Fitting an antibody to a RusA-like resolvase

This site on a RusA-like resolvase mixes greasy leucine, valine and proline side chains with polar backbone and charges of both signs. An antibody must cover the nonpolar surface without stranding polar groups away from water. Every structure and binding outcome here comes from computation, with nothing measured.

Target: MTATIVLPYARPPLTPNQRPDRHTKARLTREIRHTAHLLAKSAKLAPLGESAIVATCTWFVPDRRKRDVGSLTLTAKAAIDGLVDAGILAADDWTVVTEERYRIRLDPQHPRIELTLEETP

Starting antibody Fv: VH: QVQLQESGPGLVKPSQTLSLTCSFSGFSLSDDEWAVGWIRQPSGKGLEWLAHINSNDKKHYNPSLKSRLTISKDTSKNQVSLKITSVTAADTAVYFCARSRGGEWIFYSWGQGTLVTVSS VL: DIQMTQSTSSLSASVGDRVTITCRASQSVARFLNWYQQKPGKAVKLLIYWVDNLQSGVPSRFSGSGSGTDYTLTISSLQQEDFATYFCQQSLTVPPTFGQGTKLEIK

Folding the sequences together gives this model.
């Protein structure tokens, strides 16, 4: 079983390299988390429960300028927490989210960030 | 280059069925990514979304009009069709088709629109 | 349905002016807010998606901001070609819904 959501960001709003103060980091984290929560409910995503999953975060970029896949980690973590809040995932620990993958792909037409949840056998 | 073009009858009598066709190029509905939607604009008024069809034939309709709408596609011809039954003067509008994506409801590229007038 | 309200139906401005157009949603749309431009006799054009992302080919004088229920489109220095009608649109829920439009006219 595979589920994909498109986060409403053309680029990660919160990255490790930005080094924001703690209040800004907390605010952006809450915003991403809440956004993922509302998206999951609006899209009527089916609960995966306690099923073990692999989470893949894909950043579709408009050009080949240098970017690190690690830029996605904080945004993806906040989004996964939002899916827990929405009841899509039972938890965000290793027994449920067994692997996190980060990748970048070229798509000049539609820069975006996708989060894909795939059940493991 | 993405292009979309609407075709329709121009004039339709009340109670008849309005049929519209969207012909497009620069993308395909054989690609799981894309969708085509229909939006209309009555004269001097705002935009109203009507229907949406995905590459996998999943369909969505505006609940306020659902009983009167039928959307379909012909992937090999790069065409999407919309039918509206039992038309009235309230259905007089410019009708647009637009390229979207499955599940995003954003209209990235639009046709020029085609005017349909419902009149006796 | 989520109602989108553009409180100003018509706005007059001069070339070079800074213009702000507002949009309010009846409930939070969580950054699923897009802006379109419509000129008479032309196809509708996507300007901005997800609040603040410029669509390819859109001039940098256009920008967007907002969160929750309140959003704005800003044109930093108005050009002759910018006189048009502007619509906001939410893309969070079905049916996607549009504001009634704000017409920007030459003063």
């Amino acid at each position: 079983m595979t589920a994909t959501i498109v986060l409403p960001y053309a680029r990660p709003p919160l990255t490790p390299n930005q080094r924001p103060d703690r209040h800004t980091k907390a605010r952006l984290t809450r915003e991403i988390r809440h956004t993922a929560h509302l998206l999951a409910k609006s899209a009527k995503l089916a609960p995966l429960g306690e099923s073990a999953i692999v989470a893949t975060c894909t950043w579709f970029v408009p050009d080949r300028r240098k970017r690190d896949v690690g830029s996605l980690t904080l945004t993806a973590k906040a989004a996964i927490d939002g899916l827990v809040d929405a009841g899509i995932l039972a938890a965000d620990d290793w027994t449920v989210v067994t692997e996190e993958r980060y990748r970048i792909r070229l798509d000049p037409q539609h820069p975006r960030i996708e989060l894909t949840l795939e059940e493991t056998p | 280059q993405v292009q979309l073009q609407e075709s329709g009858p121009g004039l339709v009598k009340p109670s008849q069925t309005l049929s519209l066709t969207c012909s497009f190029s620069g993308f395909s509905l054989s690609d799981d990514e894309w969708a085509v939607g229909w939006i209309r604009q009555p004269s001097g008024k705002g935009l109203e979304w009507l229907a949406h069809i995905n590459s996998n034939d999943k369909k969505h309709y505006n609940p306020s009009l659902k009983s009167r709408l039928t959307i379909s596609k012909d992937t090999s011809k790069n065409q999407v069709s919309l039918k509206i039954t039992s038309v009235t003067a309230a259905d007089t509008a410019v009708y647009f088709c637009a390229r979207s994506r499955g599940g995003e409801w954003i209209f990235y590229s639009w046709g020029q629109g085609t005017l349909v007038t419902v009149s006796s | 349905d989520i109602q989108m309200t553009q409180s100003t139906s018509s706005l007059s401005a001069s070339v070079g002016d800074r213009v702000t157009i507002t949009c309010r949603a009846s409930q939070s749309v969580a950054r699923f807010l897009n802006w379109y431009q419509q000129k008479p006799g032309k196809a509708v054009k996507l300007l901005i998606y997800w609040v603040d992302n410029l669509q390819s080919g859109v001039p940098s004088r256009f920008s967007g901001s907002g969160s929750g229920t309140d959003y704005t489109l800003t044109i930093s220095s108005l050009q002759q070609e910018d006189f048009a009608t502007y619509f906001c649109q939410q893309s969070l829920t079905v049916p996607p819904t549009f504001g009634q439009g704000t017409k920007l006219e030459i003063k």

H: and L: mark the antibody's heavy and light chains, and target residues have no prefix. Numbering is sequential along each chain. The baseline is the best design so far.

1. Q: How does the starting antibody fare with H:W34Q in CDR-H1 and L:A30D in CDR-L1? A: It comes out far behind in the prediction. In the baseline, H:W34 grazes Q109 and L:A30 rests against L38. A charged aspartate may suit that leucine poorly, but the variant has no reliable pose, and neither change is tested alone.

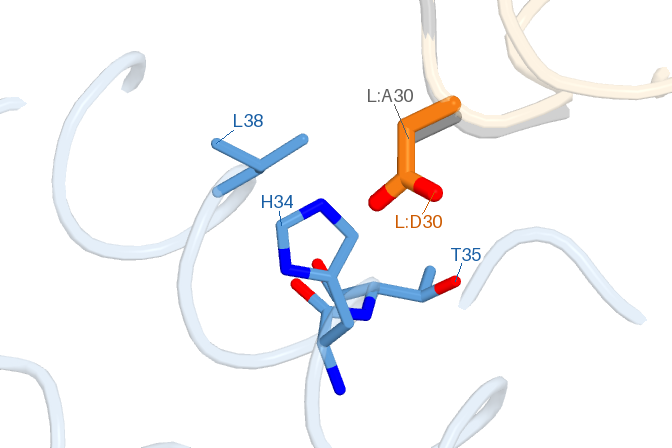
L:A30D overlaid on the baseline pose near H34, T35 and L38, with the old side chain gray, the new one orange and target residues blue. These views use one predicted model apiece and draw its polar contacts as dashes; some don't hold up in repeat predictions, and the text doesn't count them.

2. Q: What follows from H:Y108H in CDR-H3 and L:L92H in CDR-L3? A: The prediction puts this pair far behind. H:Y108 ordinarily lies against H110, while L:L92 touches S42 and hydrogen-bonds to it through its own backbone. Histidine shrinks the first side chain and makes the second more polar, but the new contacts are uncertain.

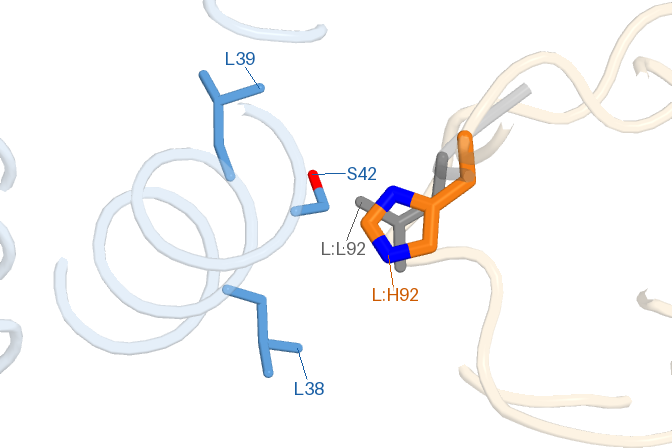
L:L92H beside target residues L38, L39 and S42.

3. Q: How do L:F32I in CDR-L1 and L:W50Y and L:N53Q in CDR-L2 compare with the baseline? A: They fall far behind, with no dependable placement. L:F32 covers P8 and L39, L:W50 spans V6, P8, Y9 and R112, and L:N53 meets A10. Aromatic faces pack well against proline, so reducing the ring surface around P8 may be costly.

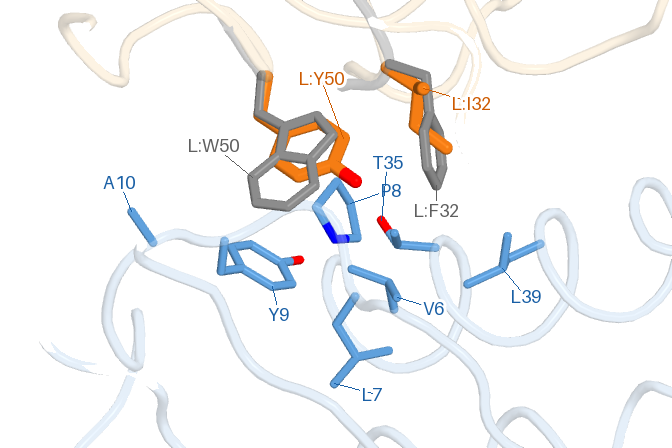
L:W50Y and L:F32I overlaid on the baseline pose near V6, P8, Y9 and L39.

4. Q: What about H:R99T and H:Y108N in CDR-H3, with L:L92K? A: This design ranks far behind. H:R99 only brushes Q109, whereas the other changes remove the ring against H110 and put a charge at the position beside S42. Without a trustworthy pose, their effects remain unclear.

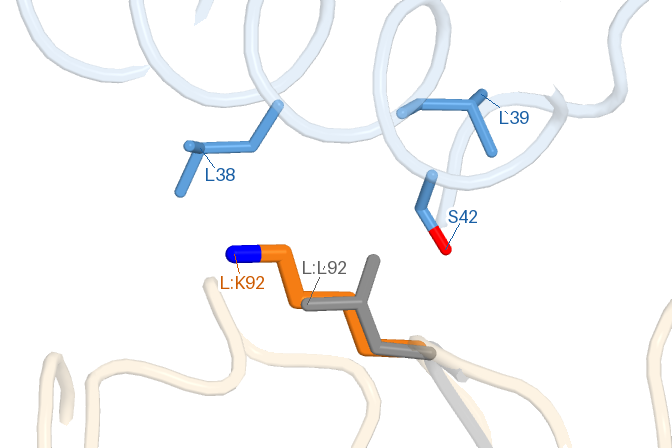
L:L92K overlaid on the baseline pose near L38, L39 and S42.

5. Q: Where does L:F32M with L:L92N land? A: It lands far behind in the prediction and cannot be placed reliably. Flexible methionine may cover P8 and L39 less well than a ring, while asparagine removes nonpolar surface beside S42. Either could contribute.

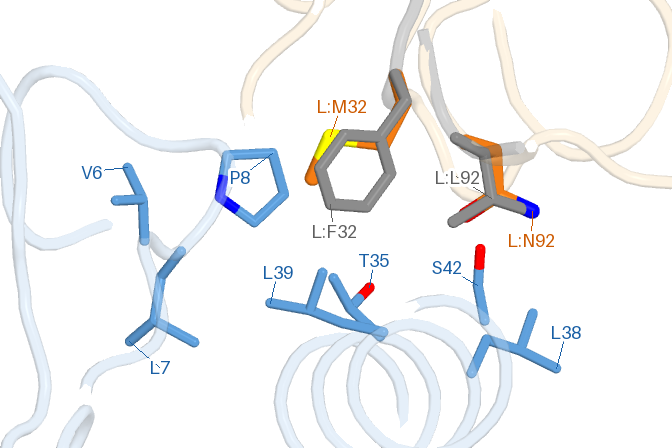
L:F32M and L:L92N overlaid on the baseline pose near P8, L39 and S42.

6. Q: What happens with L:F32Y and L:L92D? A: The pair comes out far behind, its binding geometry unresolved. Tyrosine retains the ring that meets P8 and L39 and adds a hydroxyl. Aspartate is the sharper departure, bringing charge toward the leucine-bearing helix around S42, though this design alone cannot assign blame.

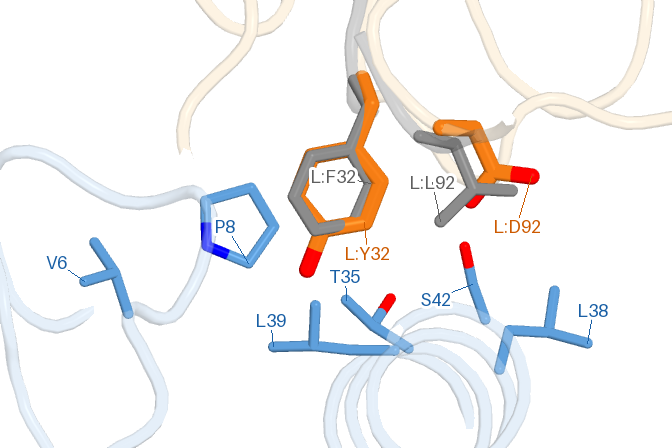
L:F32Y and L:L92D overlaid on the baseline pose near V6, P8, L39 and S42.

7. Q: How does H:E104V in CDR-H3 fare with L:L92R? A: The prediction leaves it far behind, so the starting antibody remains the baseline. H:E104 lies against V6, a plausible partner for valine, while arginine adds length and charge beside S42. No convincing pose emerges to show which matters.

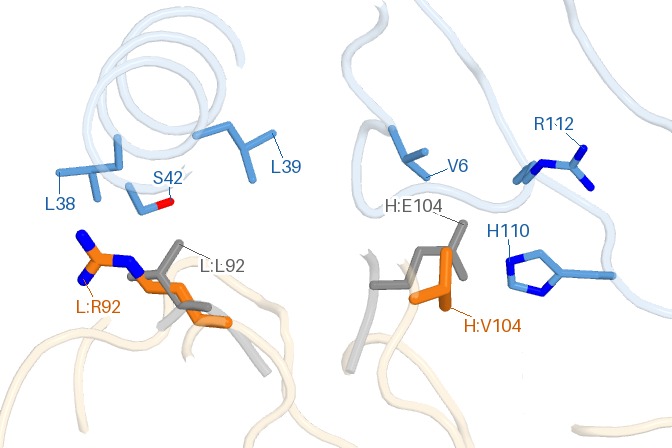
L:L92R and H:E104V with target residues V6, L39, S42 and H110.

8. Q: What is the effect of H:A35S in CDR-H1 with L:F32Y? A: This design comes out ahead in the prediction, and both changes enter the baseline. L:Y32 keeps the packing against P8 and L39 and adds a hydrogen bond to the V6 backbone. Elsewhere, H:R101 gains a salt bridge with D107. Neither H:A35 nor H:S35 contacts the target steadily, so the hydroxyl is the more direct explanation, although serine could act indirectly. The result also casts suspicion on L:L92D in design 6.

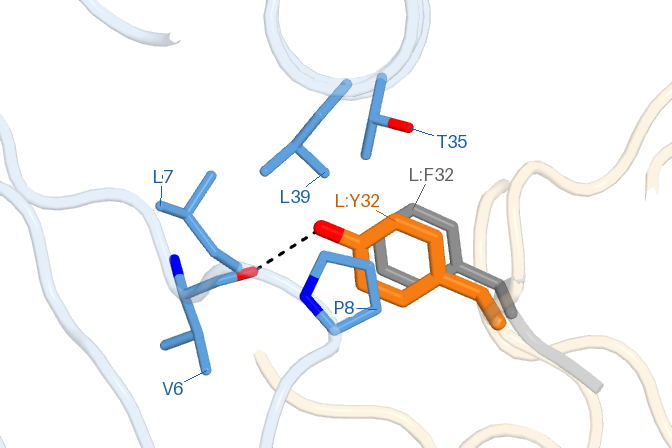
L:F32Y among target residues V6, P8 and L39.

9. Q: How do H:W34F and L:Y32L perform? A: They come out behind. L:L32 still packs against P8 and L39 but cannot make the hydrogen bond to V6, and H:F34 loses tryptophan's faint touch on Q109. The H:R101 bridge to D107 and the H:Y108 contact with H110 also disappear. These losses seem to outweigh any relief from H:R101 no longer sitting near the positive charge of R112.

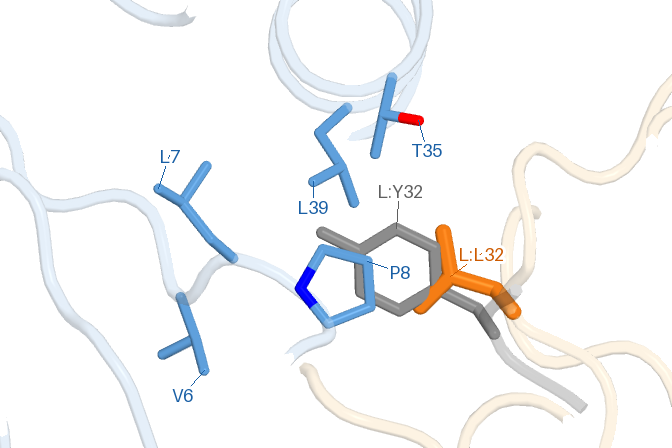
L:Y32L among target residues V6, P8 and L39.

10. Q: What comes of L:A30V, L:Y32F and the framework change L:Y49F? A: The trio trails far behind, with no credible pose. In the current baseline, L:A30 meets T35 and L:Y49 meets H110. Phenylalanine lacks the hydroxyl that links L:Y32 to V6, and valine may crowd the helix, but the individual costs are unknown.

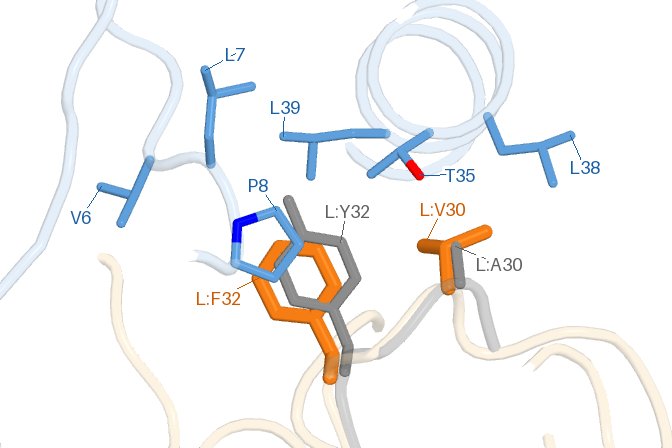
L:Y32F and L:A30V near V6, P8, T35 and L38.

11. Q: Where do H:R101Y in CDR-H3 and L:Y32R leave the design? A: It ends up far behind in the prediction. H:R101 normally pairs with D107 and leans on H110 and R112, and tyrosine cannot form that salt bridge. L:Y32R replaces the ring against P8 and L39 with a charged chain. Both look unfavorable, though the resulting arrangement is uncertain.

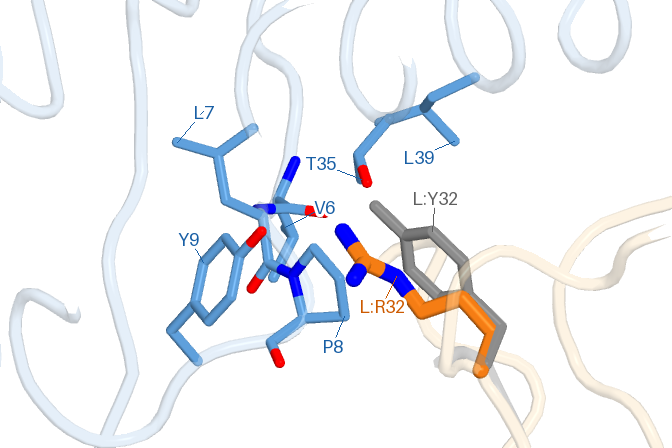
L:Y32R overlaid on the baseline pose near V6, P8 and L39.

12. Q: What if H:R101Y instead accompanies H:I106Y in CDR-H3 and L:T93D in CDR-L3? A: This combination also falls far behind and lacks a reliable placement. H:I106 has no lasting target contact, and L:T93 only skims S42. Losing the partner for D107 is a plausible cause, but added bulk or negative charge could matter too.

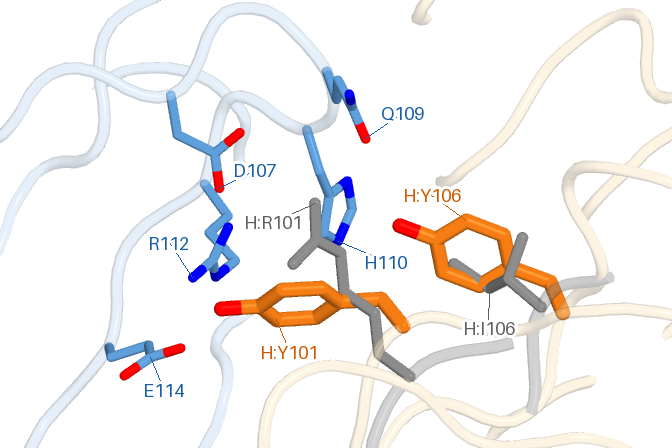
H:R101Y and H:I106Y overlaid on the baseline pose near D107, H110 and R112.

13. Q: How does L:R31W in CDR-L1 fare with L:N53L and L:T93N? A: The prediction ranks it far behind, without settling on a pose. L:R31 hydrogen-bonds to the P8 backbone and lies along P8 and Y9, L:N53 meets A10, and L:T93 grazes S42. Rigid tryptophan probably cannot reproduce arginine's reach and bonding, though its effect is not isolated.

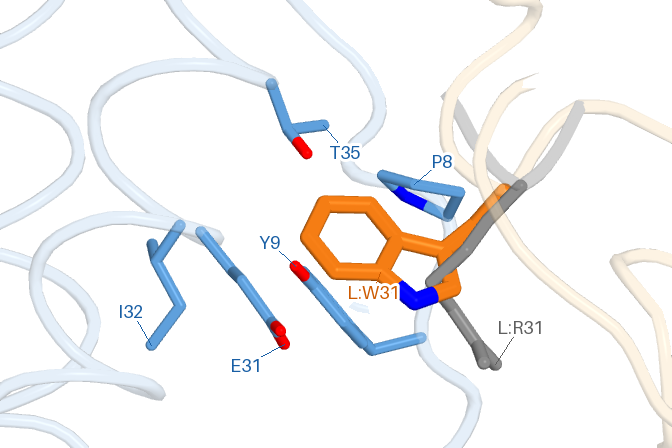
L:R31W overlaid on the baseline pose near P8, Y9 and T35.

14. Q: What results from H:G102H, H:G103L and H:E104T in CDR-H3? A: The design comes out ahead in the prediction, and all three changes join the baseline. Neither glycine contacts the target steadily, nor does H:H102, but H:L103 now reaches T4. H:T104 packs against V6, replacing the hydrogen bond from H:E104 to H110. H:R99 gains a hydrogen bond to Q109, while L:L92 loses its backbone bond to S42. Better coverage of the strand carrying T4 and V6 may explain the gain, which belongs to the changes as a group.

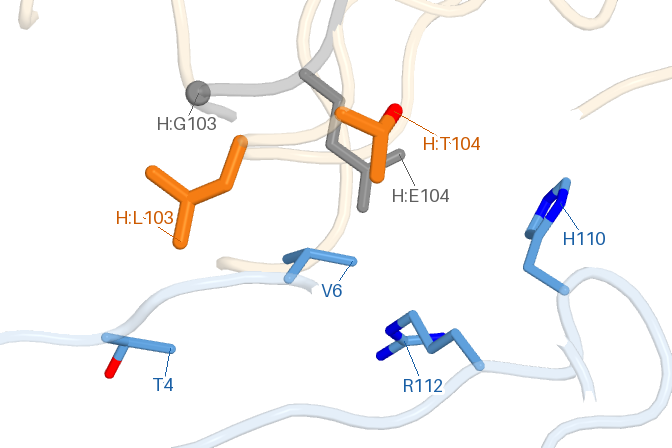
H:E104T and H:G103L with target residues T4, V6, H110 and R112.

15. Q: How do L:S28P and L:Y32P in CDR-L1 fare with L:Y49F? A: They come out far behind. L:P32 still touches P8 but loses L39 and the hydrogen bond to V6. L:P28 grazes L38 just as serine does, and L:Y49F trades a faint contact with A10 for one with H110, still brushing P111. L:L92 gains packing against L38 and regains its S42 bond, without rescuing the design. Losing tyrosine probably hurts, and the prolines may also strain the loop.

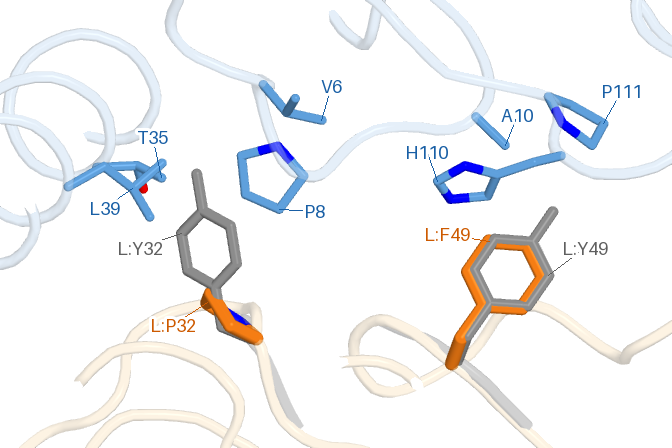
L:Y32P and L:Y49F near V6, P8, L39, H110 and P111.

Design 14 is the best overall, carrying H:A35S, H:G102H, H:G103L, H:E104T and L:F32Y. It comes out far ahead of the start in the prediction, with moderate confidence in its modelled interface.

Final antibody: VH: QVQLQESGPGLVKPSQTLSLTCSFSGFSLSDDEWSVGWIRQPSGKGLEWLAHINSNDKKHYNPSLKSRLTISKDTSKNQVSLKITSVTAADTAVYFCARSRHLTWIFYSWGQGTLVTVSS VL: DIQMTQSTSSLSASVGDRVTITCRASQSVARYLNWYQQKPGKAVKLLIYWVDNLQSGVPSRFSGSGSGTDYTLTISSLQQEDFATYFCQQSLTVPPTFGQGTKLEIK

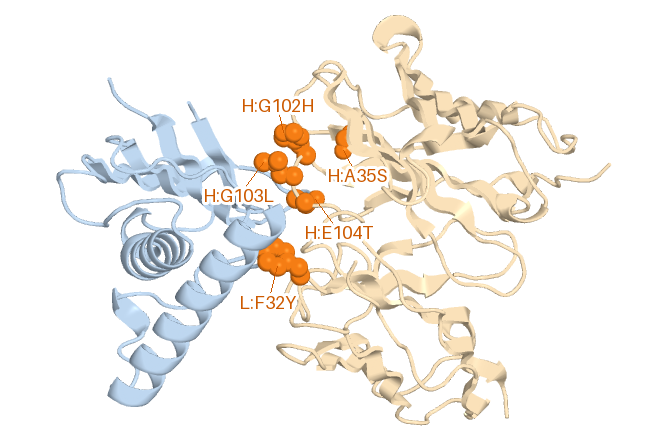
The final complex, with the target pale blue, the antibody pale orange and side chains that differ from the start as orange spheres.

The predictions favor a light chain that surrounds P8, using the broad ring of L:W50 together with L:R31 and L:Y32, which combine packing with hydrogen bonds to the target backbone. Along the helix, they favor small L:A30 against T35 and nonpolar L:L92 against L39 and S42. In the heavy chain, they favor positive H:R101 near D107, a hydrogen bond from H:R99 to Q109, aromatic H:W34 and H:Y108 against H110, and uncharged H:L103 and H:T104 over T4 and V6.

They disfavor designs that strip rings from around P8, put charged or polar groups in place of L:A30 or L:L92, or give up L:R31 or H:R101. Since every design combines changes, each preference at a single position remains an inference.